# Fitting a minibinder to a DUF6673 protein

How do you grip a surface where greasy side chains lie right beside charged ones? A binder has to cover the hydrocarbon without stranding polar groups that were comfortable in water. That is the problem posed by our target, a DUF6673 domain-containing protein from Eubacteriales.

Here is the target sequence: MLKIREYEFDFDISAPGDLEKYLHSCEVMAEKEKLAPKMPTDVQDPQYMQDYYKWLSAYCKILTDWIDDVLGDGACNKLLGPKTSLSGLMNVYDDISEAATAQGNAIGQHIRKYMPNRATRRKVKVQK

And here is our starting binder, 63 residues with two helices: PNYAEMTLREGFEYAQEEVRRLAERMRRENGGSGRLSSRQREEAEDTFQALMRAYFRAKAAAI

Co-folded model of the target and the binder:
């Protein structure tokens, strides 16, 4: 289970299907970003605000889609409601990334706890 | 930078700052005018996109 704010989602990074889903969702996000409008950088361009709006809308959708791809359809709406903002989406992205990383770290600690003694890999006495 | 240890907000702010510095350098190369050429604008836009792609790749690799 992955806990984001007060909600729990059926996601476990140690499950091969969920890991594949997470990594695939990252690939899809990257492809969407390649095709999306670029962030405008020249405020003197008469089209700056229109291009910024197009970029902002596309970026918010990319993050929304990623959240729903990882946690399941409707997850972003459950977490943030119907009105989204880039700031809110960034916070949810970070919450998910941090929680998935914590799952992976806990599994790594669990594996190390049950692994045989690593003394067979011990080098000769250390001189440093 | 160590993108894997940054929040998305930190990575975004880093990319914005790098692009702002790039645009400032470009304006100085143009003699201090506030105008960028079309080529310079495209380079700045491509730089922001490249930095964000690097951020997301680092976060995915850290999982």
């Amino acid at each position: 289970m992955l806990k984001i704010r007060e909600y729990e989602f059926d996601f476990d990074i140690s499950a091969p299907g969920d890991l594949e889903k997470y990594l695939h969702s990252c690939e899809v996000m990257a492809e969407k970003e390649k095709l999306a409008p670029k962030m405008p950088t020249d405020v003197q361009d008469p089209q700056y605000m229109q291009d910024y709006y197009k970029w902002l809308s596309a970026y918010c959708k990319i993050l929304t889609d990623w959240i729903d791809d990882v946690l399941g359809d409707g997850a972003c709406n459950k977490l943030l409601g119907p009105k989204t903002s880039l700031s809110g989406l960034m916070n949810v992205y970070d919450d998910i990334s941090e929680a998935a990383t914590a799952q992976g770290n806990a599994i790594g600690q669990h594996i190390r706890k049950y692994m045989p003694n690593r003394a067979t890999r011990r080098k000769v006495k250390v001189q440093k | 930078p160590n993108y894997a240890e940054m929040t998305l907000r930190e990575g975004f702010e880093y990319a914005q700052e790098e692009v702002r510095r790039l645009a400032e350098r470009m304006r100085r190369e143009n003699g201090g005018s506030g105008r960028l050429s079309s080529r310079q604008r495209e380079e700045a836009e491509d730089t922001f996109q490249a930095l964000m792609r690097a951020y997301f790749r680092a976060k995915a690799a850290a999982i």

All the structures and binding effects we discuss come from computer prediction, and none from laboratory measurement. We compare each design with the reference, the best design up to that point. Replaced residues always belong to the binder, and the partners they touch belong to the target.

## Around the target's Lys38 to Asp42 loop

We begin with T7K/R41Y/F48L. The binder's Thr7 rests on the target's Asp94, Arg41 on Asp42, and Phe48 on Met39. This variant is predicted to bind far worse, with no reliable placement on the target. Losing a positive charge beside Asp42 or a ring against Met39 could hurt, but we cannot separate the replacements.

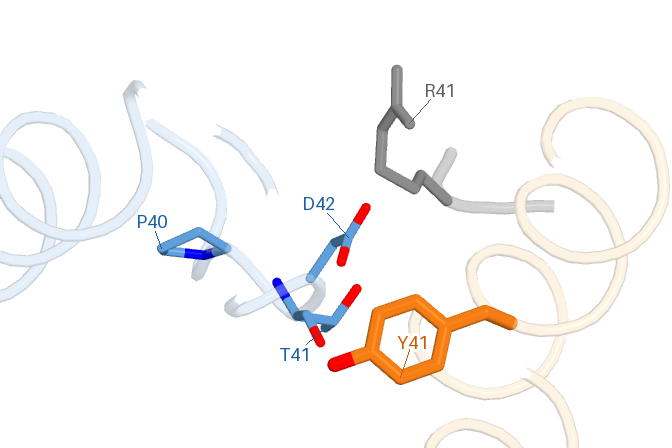
R41Y near the target's Pro40, Thr41 and Asp42, laid onto the earlier pose, with the old side chain gray, the new one orange and target residues blue. Dashes in these pictures mark polar contacts in a single prediction; some don't hold up in repeat predictions, and the text doesn't count them.

Now take Glu45, which lies against the target's Lys38. If we apply E45Q, predicted binding stays about flat, and we keep the reference. Glutamine makes the same contact, suggesting that the negative charge is dispensable.

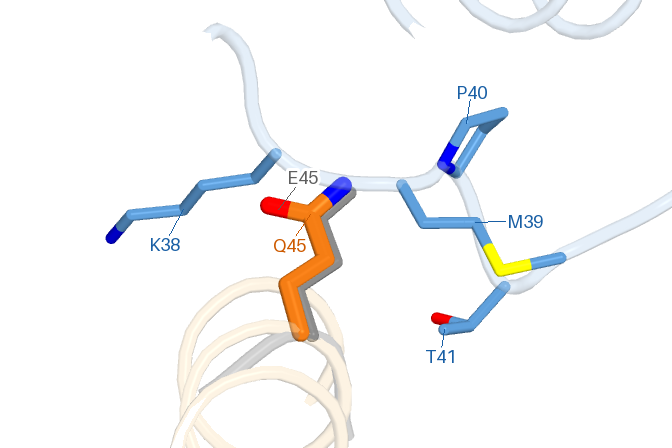
E45Q beside the target's Lys38 and Met39.

E45I puts isoleucine in place of that same glutamate by Lys38. The variant loses a great deal of predicted affinity, and no trustworthy pose emerges. Isoleucine is nonpolar and branches at its beta carbon, and either feature may fit poorly against this loop.

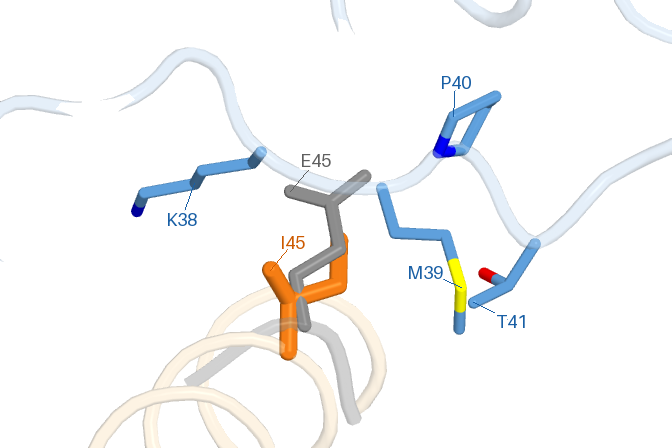
E45I with the target's Lys38 through Thr41.

## The hydrophobic patches and their borders

In R9E/Q40D/I63A, we replace Arg9, which hydrogen-bonds to the target's Ser87 and Asn91; Gln40, which has no steady partner; and Ile63, which nestles against Ile13, Tyr22 and Ala100. Compared with the reference, modelled binding is far looser, and the pose is uncertain. Charge reversal and a smaller terminal side chain are both plausible causes.

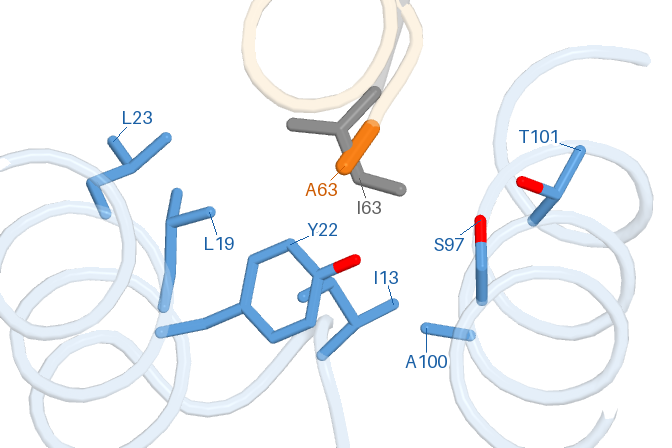
I63A near the target's Ile13, Tyr22 and Ala100.

Consider L8Y/Q16R/R53E. Leu8 sits among the target's Leu63, Met90 and Tyr93, with a backbone hydrogen bond to Asp94. Gln16 touches Met39, and Arg53 lies against the like-charged Lys34. Here the prediction is much worse binding. Tyr8 adds contact with Met29 and a hydrogen bond to Glu33, and Arg16 keeps Met39, but Glu53 only grazes Lys34. Elsewhere, the binder's Gln49 loses its bond to the Glu33 backbone, so local gains may be disturbing the wider fit.

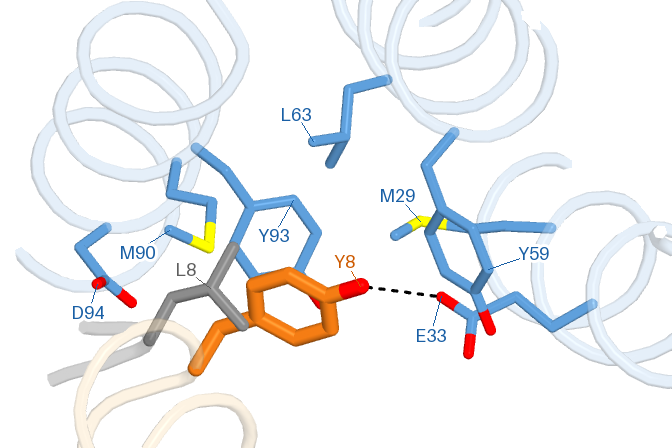
L8Y among the target's Met29, Glu33, Leu63, Met90 and Tyr93.

I63V trims a carbon from the isoleucine touching Ile13, Tyr22 and Ala100. With it, computed binding holds roughly level, and the reference stays. Valine gives up Ala100 but keeps Ile13 and Tyr22, which apparently suffices.

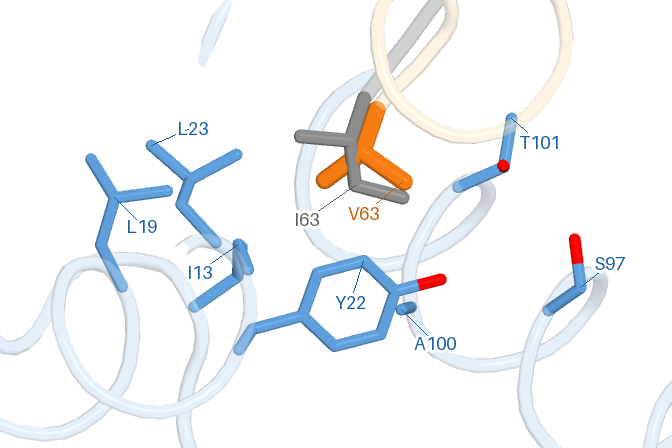
I63V beside the target's Ile13, Tyr22 and Ala100.

L8Q/R9E/I63V combines that trim with replacements of Leu8, in the Met90 patch, and Arg9, the partner of Ser87 and Asn91. Predicted affinity falls sharply, and the binder finds no convincing position. Since valine alone is tolerated, suspicion falls on the polar glutamine in a greasy patch, the reversed charge, or both.

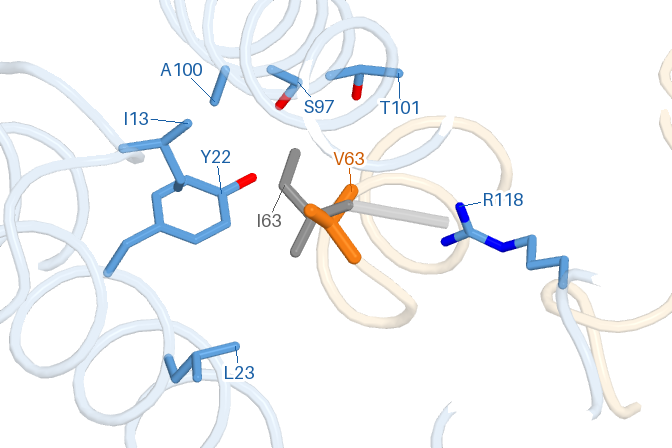
I63V, within L8Q/R9E/I63V, near the target's Ile13 and Tyr22.

Next is A44L/E45R/Y55K. Ala44 touches the target's Thr41, Glu45 touches Lys38, and the binder's Tyr55 brushes Tyr93 and Asp94. Against the reference, we get far weaker predicted binding and no dependable pose. Leucine might crowd the loop and arginine might repel Lys38, though neither is tested alone.

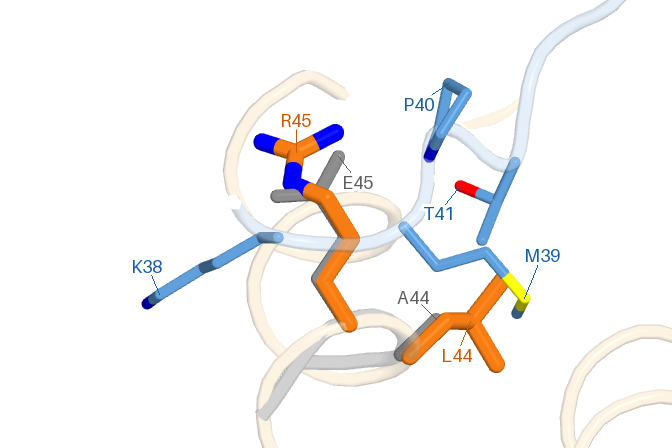
A44L and E45R along the target's Lys38 through Thr41.

I63T returns to the isoleucine lying on Ile13, Tyr22 and Ala100. This one is expected to bind far worse. Threonine retains only Tyr22. It is nearly valine's shape, with a hydroxyl for a methyl, so we can infer that this patch prefers hydrocarbon.

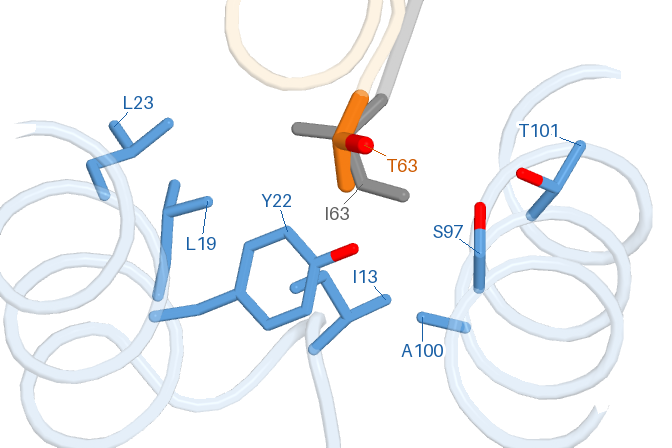
I63T near the target's Ile13, Tyr22 and Ala100.

## The Met90 patch and the Lys38 loop

In Y3F/L8M/E45Q, Tyr3 has no steady partner, Leu8 occupies the Leu63, Met90 and Tyr93 patch, and Glu45 meets Lys38. With these replacements, predicted binding goes up, and this design becomes the reference. Phe3 still lacks a steady partner, and Met8 and Gln45 keep their predecessors' contacts. The binder's Tyr55 settles onto Tyr93, while Arg9 lets go of Asn91. These shifts do not clearly explain the gain.

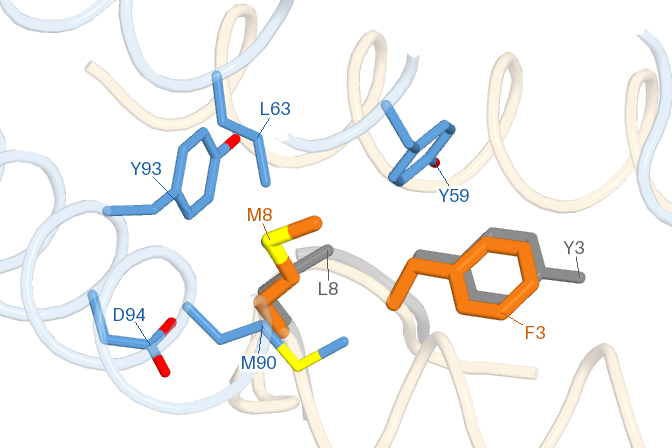
L8M and Y3F, with the target's Leu63, Met90, Tyr93 and Asp94.

Q45S shortens the glutamine now resting on Lys38. The variant gains predicted affinity, and we carry it forward. Serine keeps Lys38 and adds a hydrogen bond to the target's Met39 backbone, while the binder's Arg9 picks up Met90. A short hydroxyl side chain seems well placed to satisfy the loop's backbone.

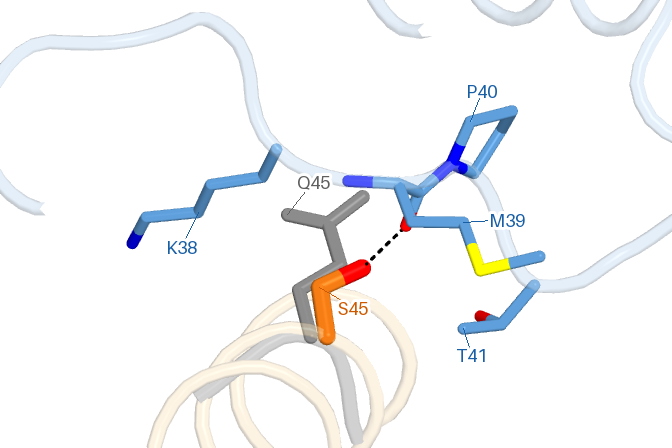
Q45S beside the target's Lys38 and Met39.

S45V swaps that serine, with its Lys38 contact and Met39 bond, for valine. Relative to the new reference, modelled binding is far looser, with no credible pose. Valine echoes isoleucine here: both are beta-branched and lack a side-chain hydrogen-bonding group, unlike glutamate, glutamine and serine.

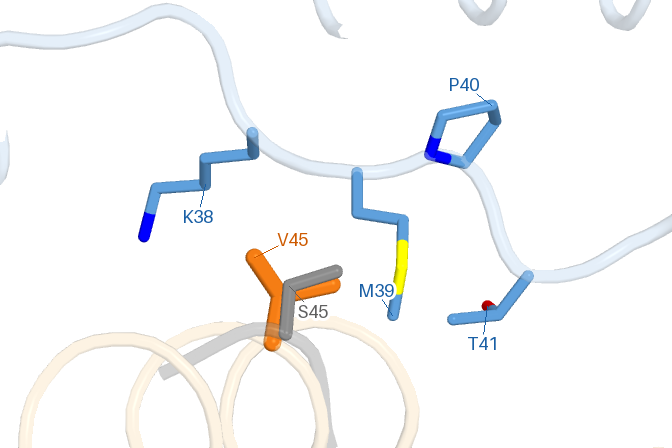
S45V with the target's Lys38 through Thr41.

## Around the target's Glu33 and Met90

Q49S replaces the glutamine that hydrogen-bonds to the target's Glu33 backbone. The prediction is about the same binding, so the reference stands. Serine also bonds to Glu33, and one polar link probably substitutes for the other.

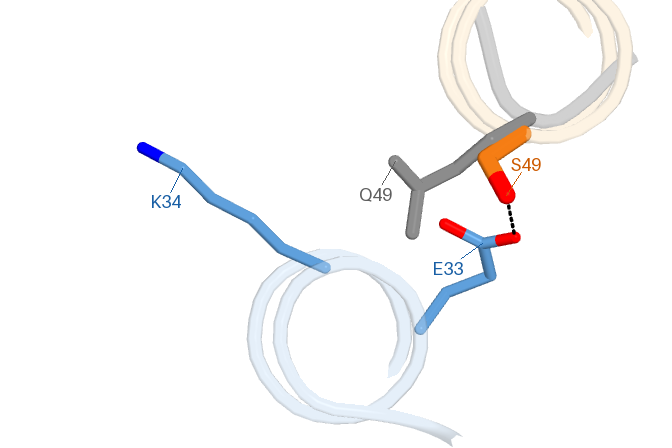
Q49S beside the target's Glu33 and Lys34.

Now E5R/R9A/F48Y. Glu5 has no steady partner, Arg9 bonds to Ser87 and leans on Met90, and Phe48 covers the target's Met39 and Trp55. Apply these, and computed binding drops steeply. Arg5 finds no lasting partner, Ala9 scarcely reaches Met90 or Asp94, and Tyr48 keeps only Met39. The binder's Phe12 also loses Leu86 and Met90. The hydrophobic center appears to loosen, though we cannot blame a single replacement.

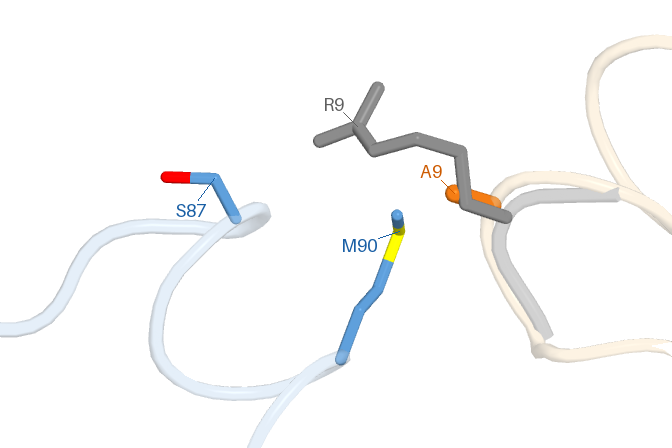
R9A near the target's Ser87 and Met90.

In A23V/Q49S/F56I, Ala23 has no steady contact, Gln49 bonds to the Glu33 backbone, and Phe56 lies across Met29, Glu33 and Tyr93. Predicted affinity rises, giving us a new reference. Val23 just brushes Thr41, Ser49 bonds to Glu33, and Ile56 sits on Cys26, Met29 and Ala30. The binder's Phe48 also gains Tyr59, and Arg53 gains Ala30. Isoleucine may fit this target helix more snugly than a ring. Q49S alone was neutral, but Val23 or the combination could share the credit.

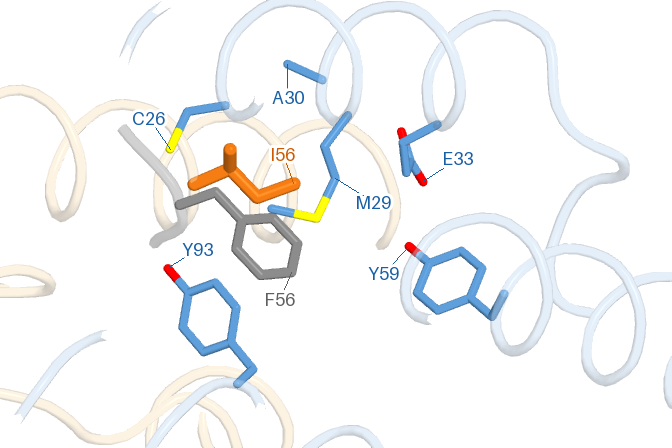
F56I among the target's Cys26, Met29, Ala30, Glu33 and Tyr93.

M8L restores leucine where methionine touches the target's Leu63, Met90 and Tyr93. Compared with the reference, predicted binding is equivalent, and we keep methionine. Leucine makes the same contacts, including the backbone bond to Asp94, so either aliphatic chain seems to serve.

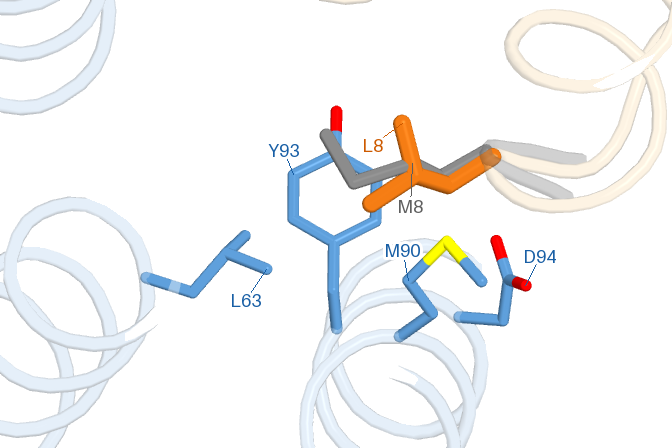
M8L with the target's Leu63, Met90, Tyr93 and Asp94.

## Along the target's Tyr22 and Cys26

E5F/S49P/A60N replaces the unpartnered Glu5, the Ser49 bonded to Glu33, and Ala60, which rests on Cys26. This design is expected to bind worse. Phe5 has no steady contact, Pro49 touches Glu33 without the hydrogen bond, and Asn60 meets Leu23 instead of Cys26. Proline may strain the binder's helix, and asparagine may be too large or polar.

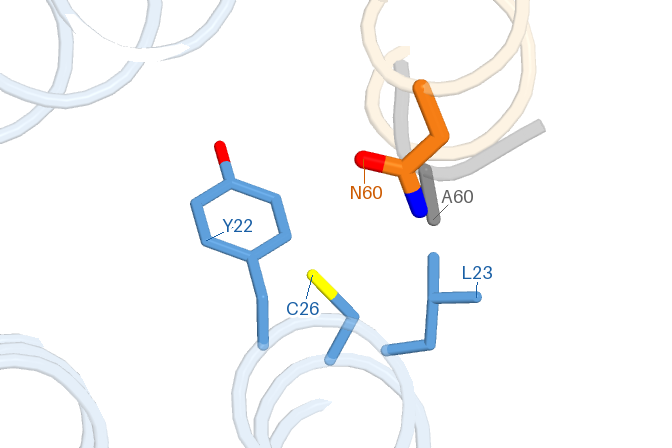
A60N near the target's Tyr22, Leu23 and Cys26.

A60I changes only that alanine on Cys26. With isoleucine there, predicted binding goes down. It touches Cys26 and Glu27, but the binder's Ile63 loses Ile13 and Ala100, and Arg53 loses Ala30. The extra bulk likely props the helix away from the target.

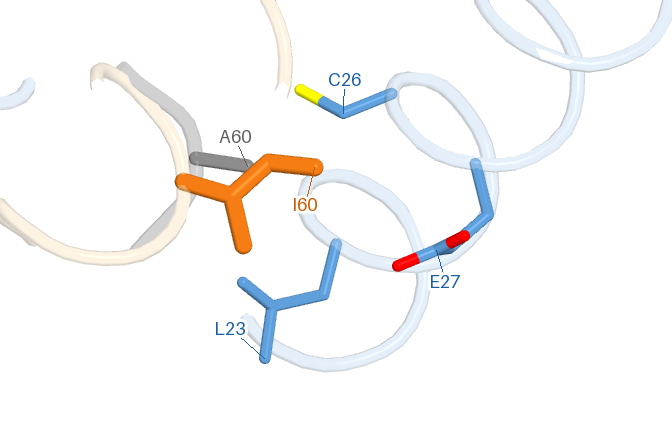
A60I beside the target's Leu23, Cys26 and Glu27.

In M8F/K59L/I63F, Met8 fills the Met90 patch, Lys59 grazes Tyr93 and Ser97, and Ile63 touches Ile13, Tyr22 and Ala100. The variant loses much of its predicted affinity. Yet Phe8 keeps the old partners, Leu59 lies on Tyr93 and Lys113, and Phe63 adds Leu19 and Ile111. The contacts do not account for the loss, though the rings may fit awkwardly.

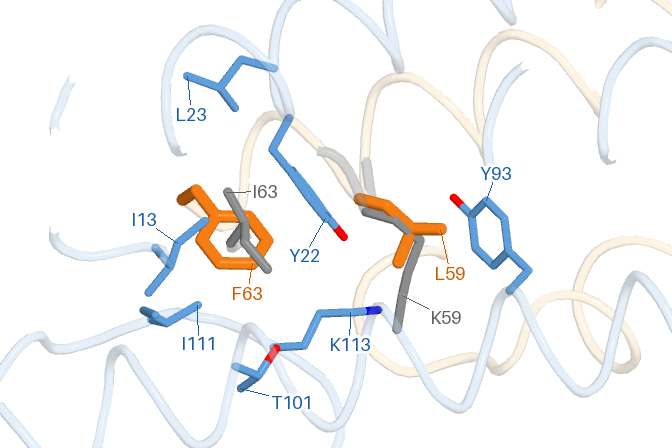
I63F and K59L among the target's Ile13, Tyr22, Tyr93, Ile111 and Lys113.

## What this target wants

The best design carries Y3F/L8M/A23V/E45S/Q49S/F56I and is predicted to bind far better than the start, in a confidently modelled pose.

Its sequence is: PNFAEMTMREGFEYAQEEVRRLVERMRRENGGSGRLSSRQREEASDTFSALMRAYIRAKAAAI

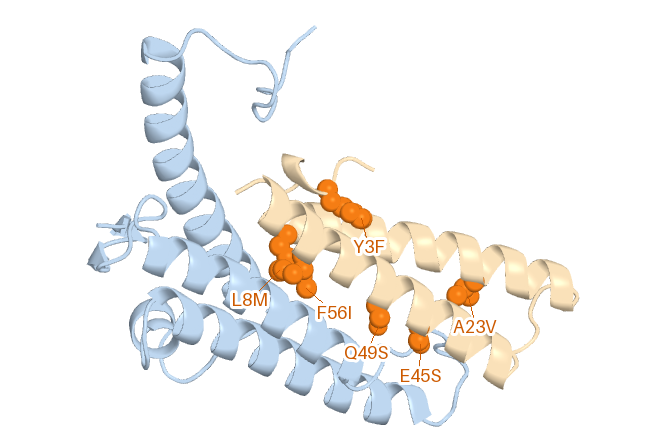
The whole final complex, with the target pale blue, the binder pale orange and side chains that differ from the start as orange spheres.

The predictions favor well-fitted hydrophobic side chains: methionine or leucine at binder position 8 by the target's Met90, isoleucine at 56 by Met29, alanine at 60 on Cys26, and isoleucine or valine at 63 by Tyr22. The binder's Phe12 and Phe48 cover the target's Trp55, although neither was tested alone.

At the polar border, they favor serine at binder position 45, bonded to the target's Met39 backbone, and serine or glutamine at 49 by Glu33. The best design also keeps Arg9 bonded to the target's Ser87, and its Arg27, Arg41, Arg53 and Arg57 form salt bridges to acidic target residues.

The predictions argue against valine or isoleucine at 45, bulk at 60 and threonine at 63. Designs with a ring or glutamine at 8, or without Arg9, also fare badly, though always with other replacements present. On this surface, fit appears to matter more than simply touching more of the target.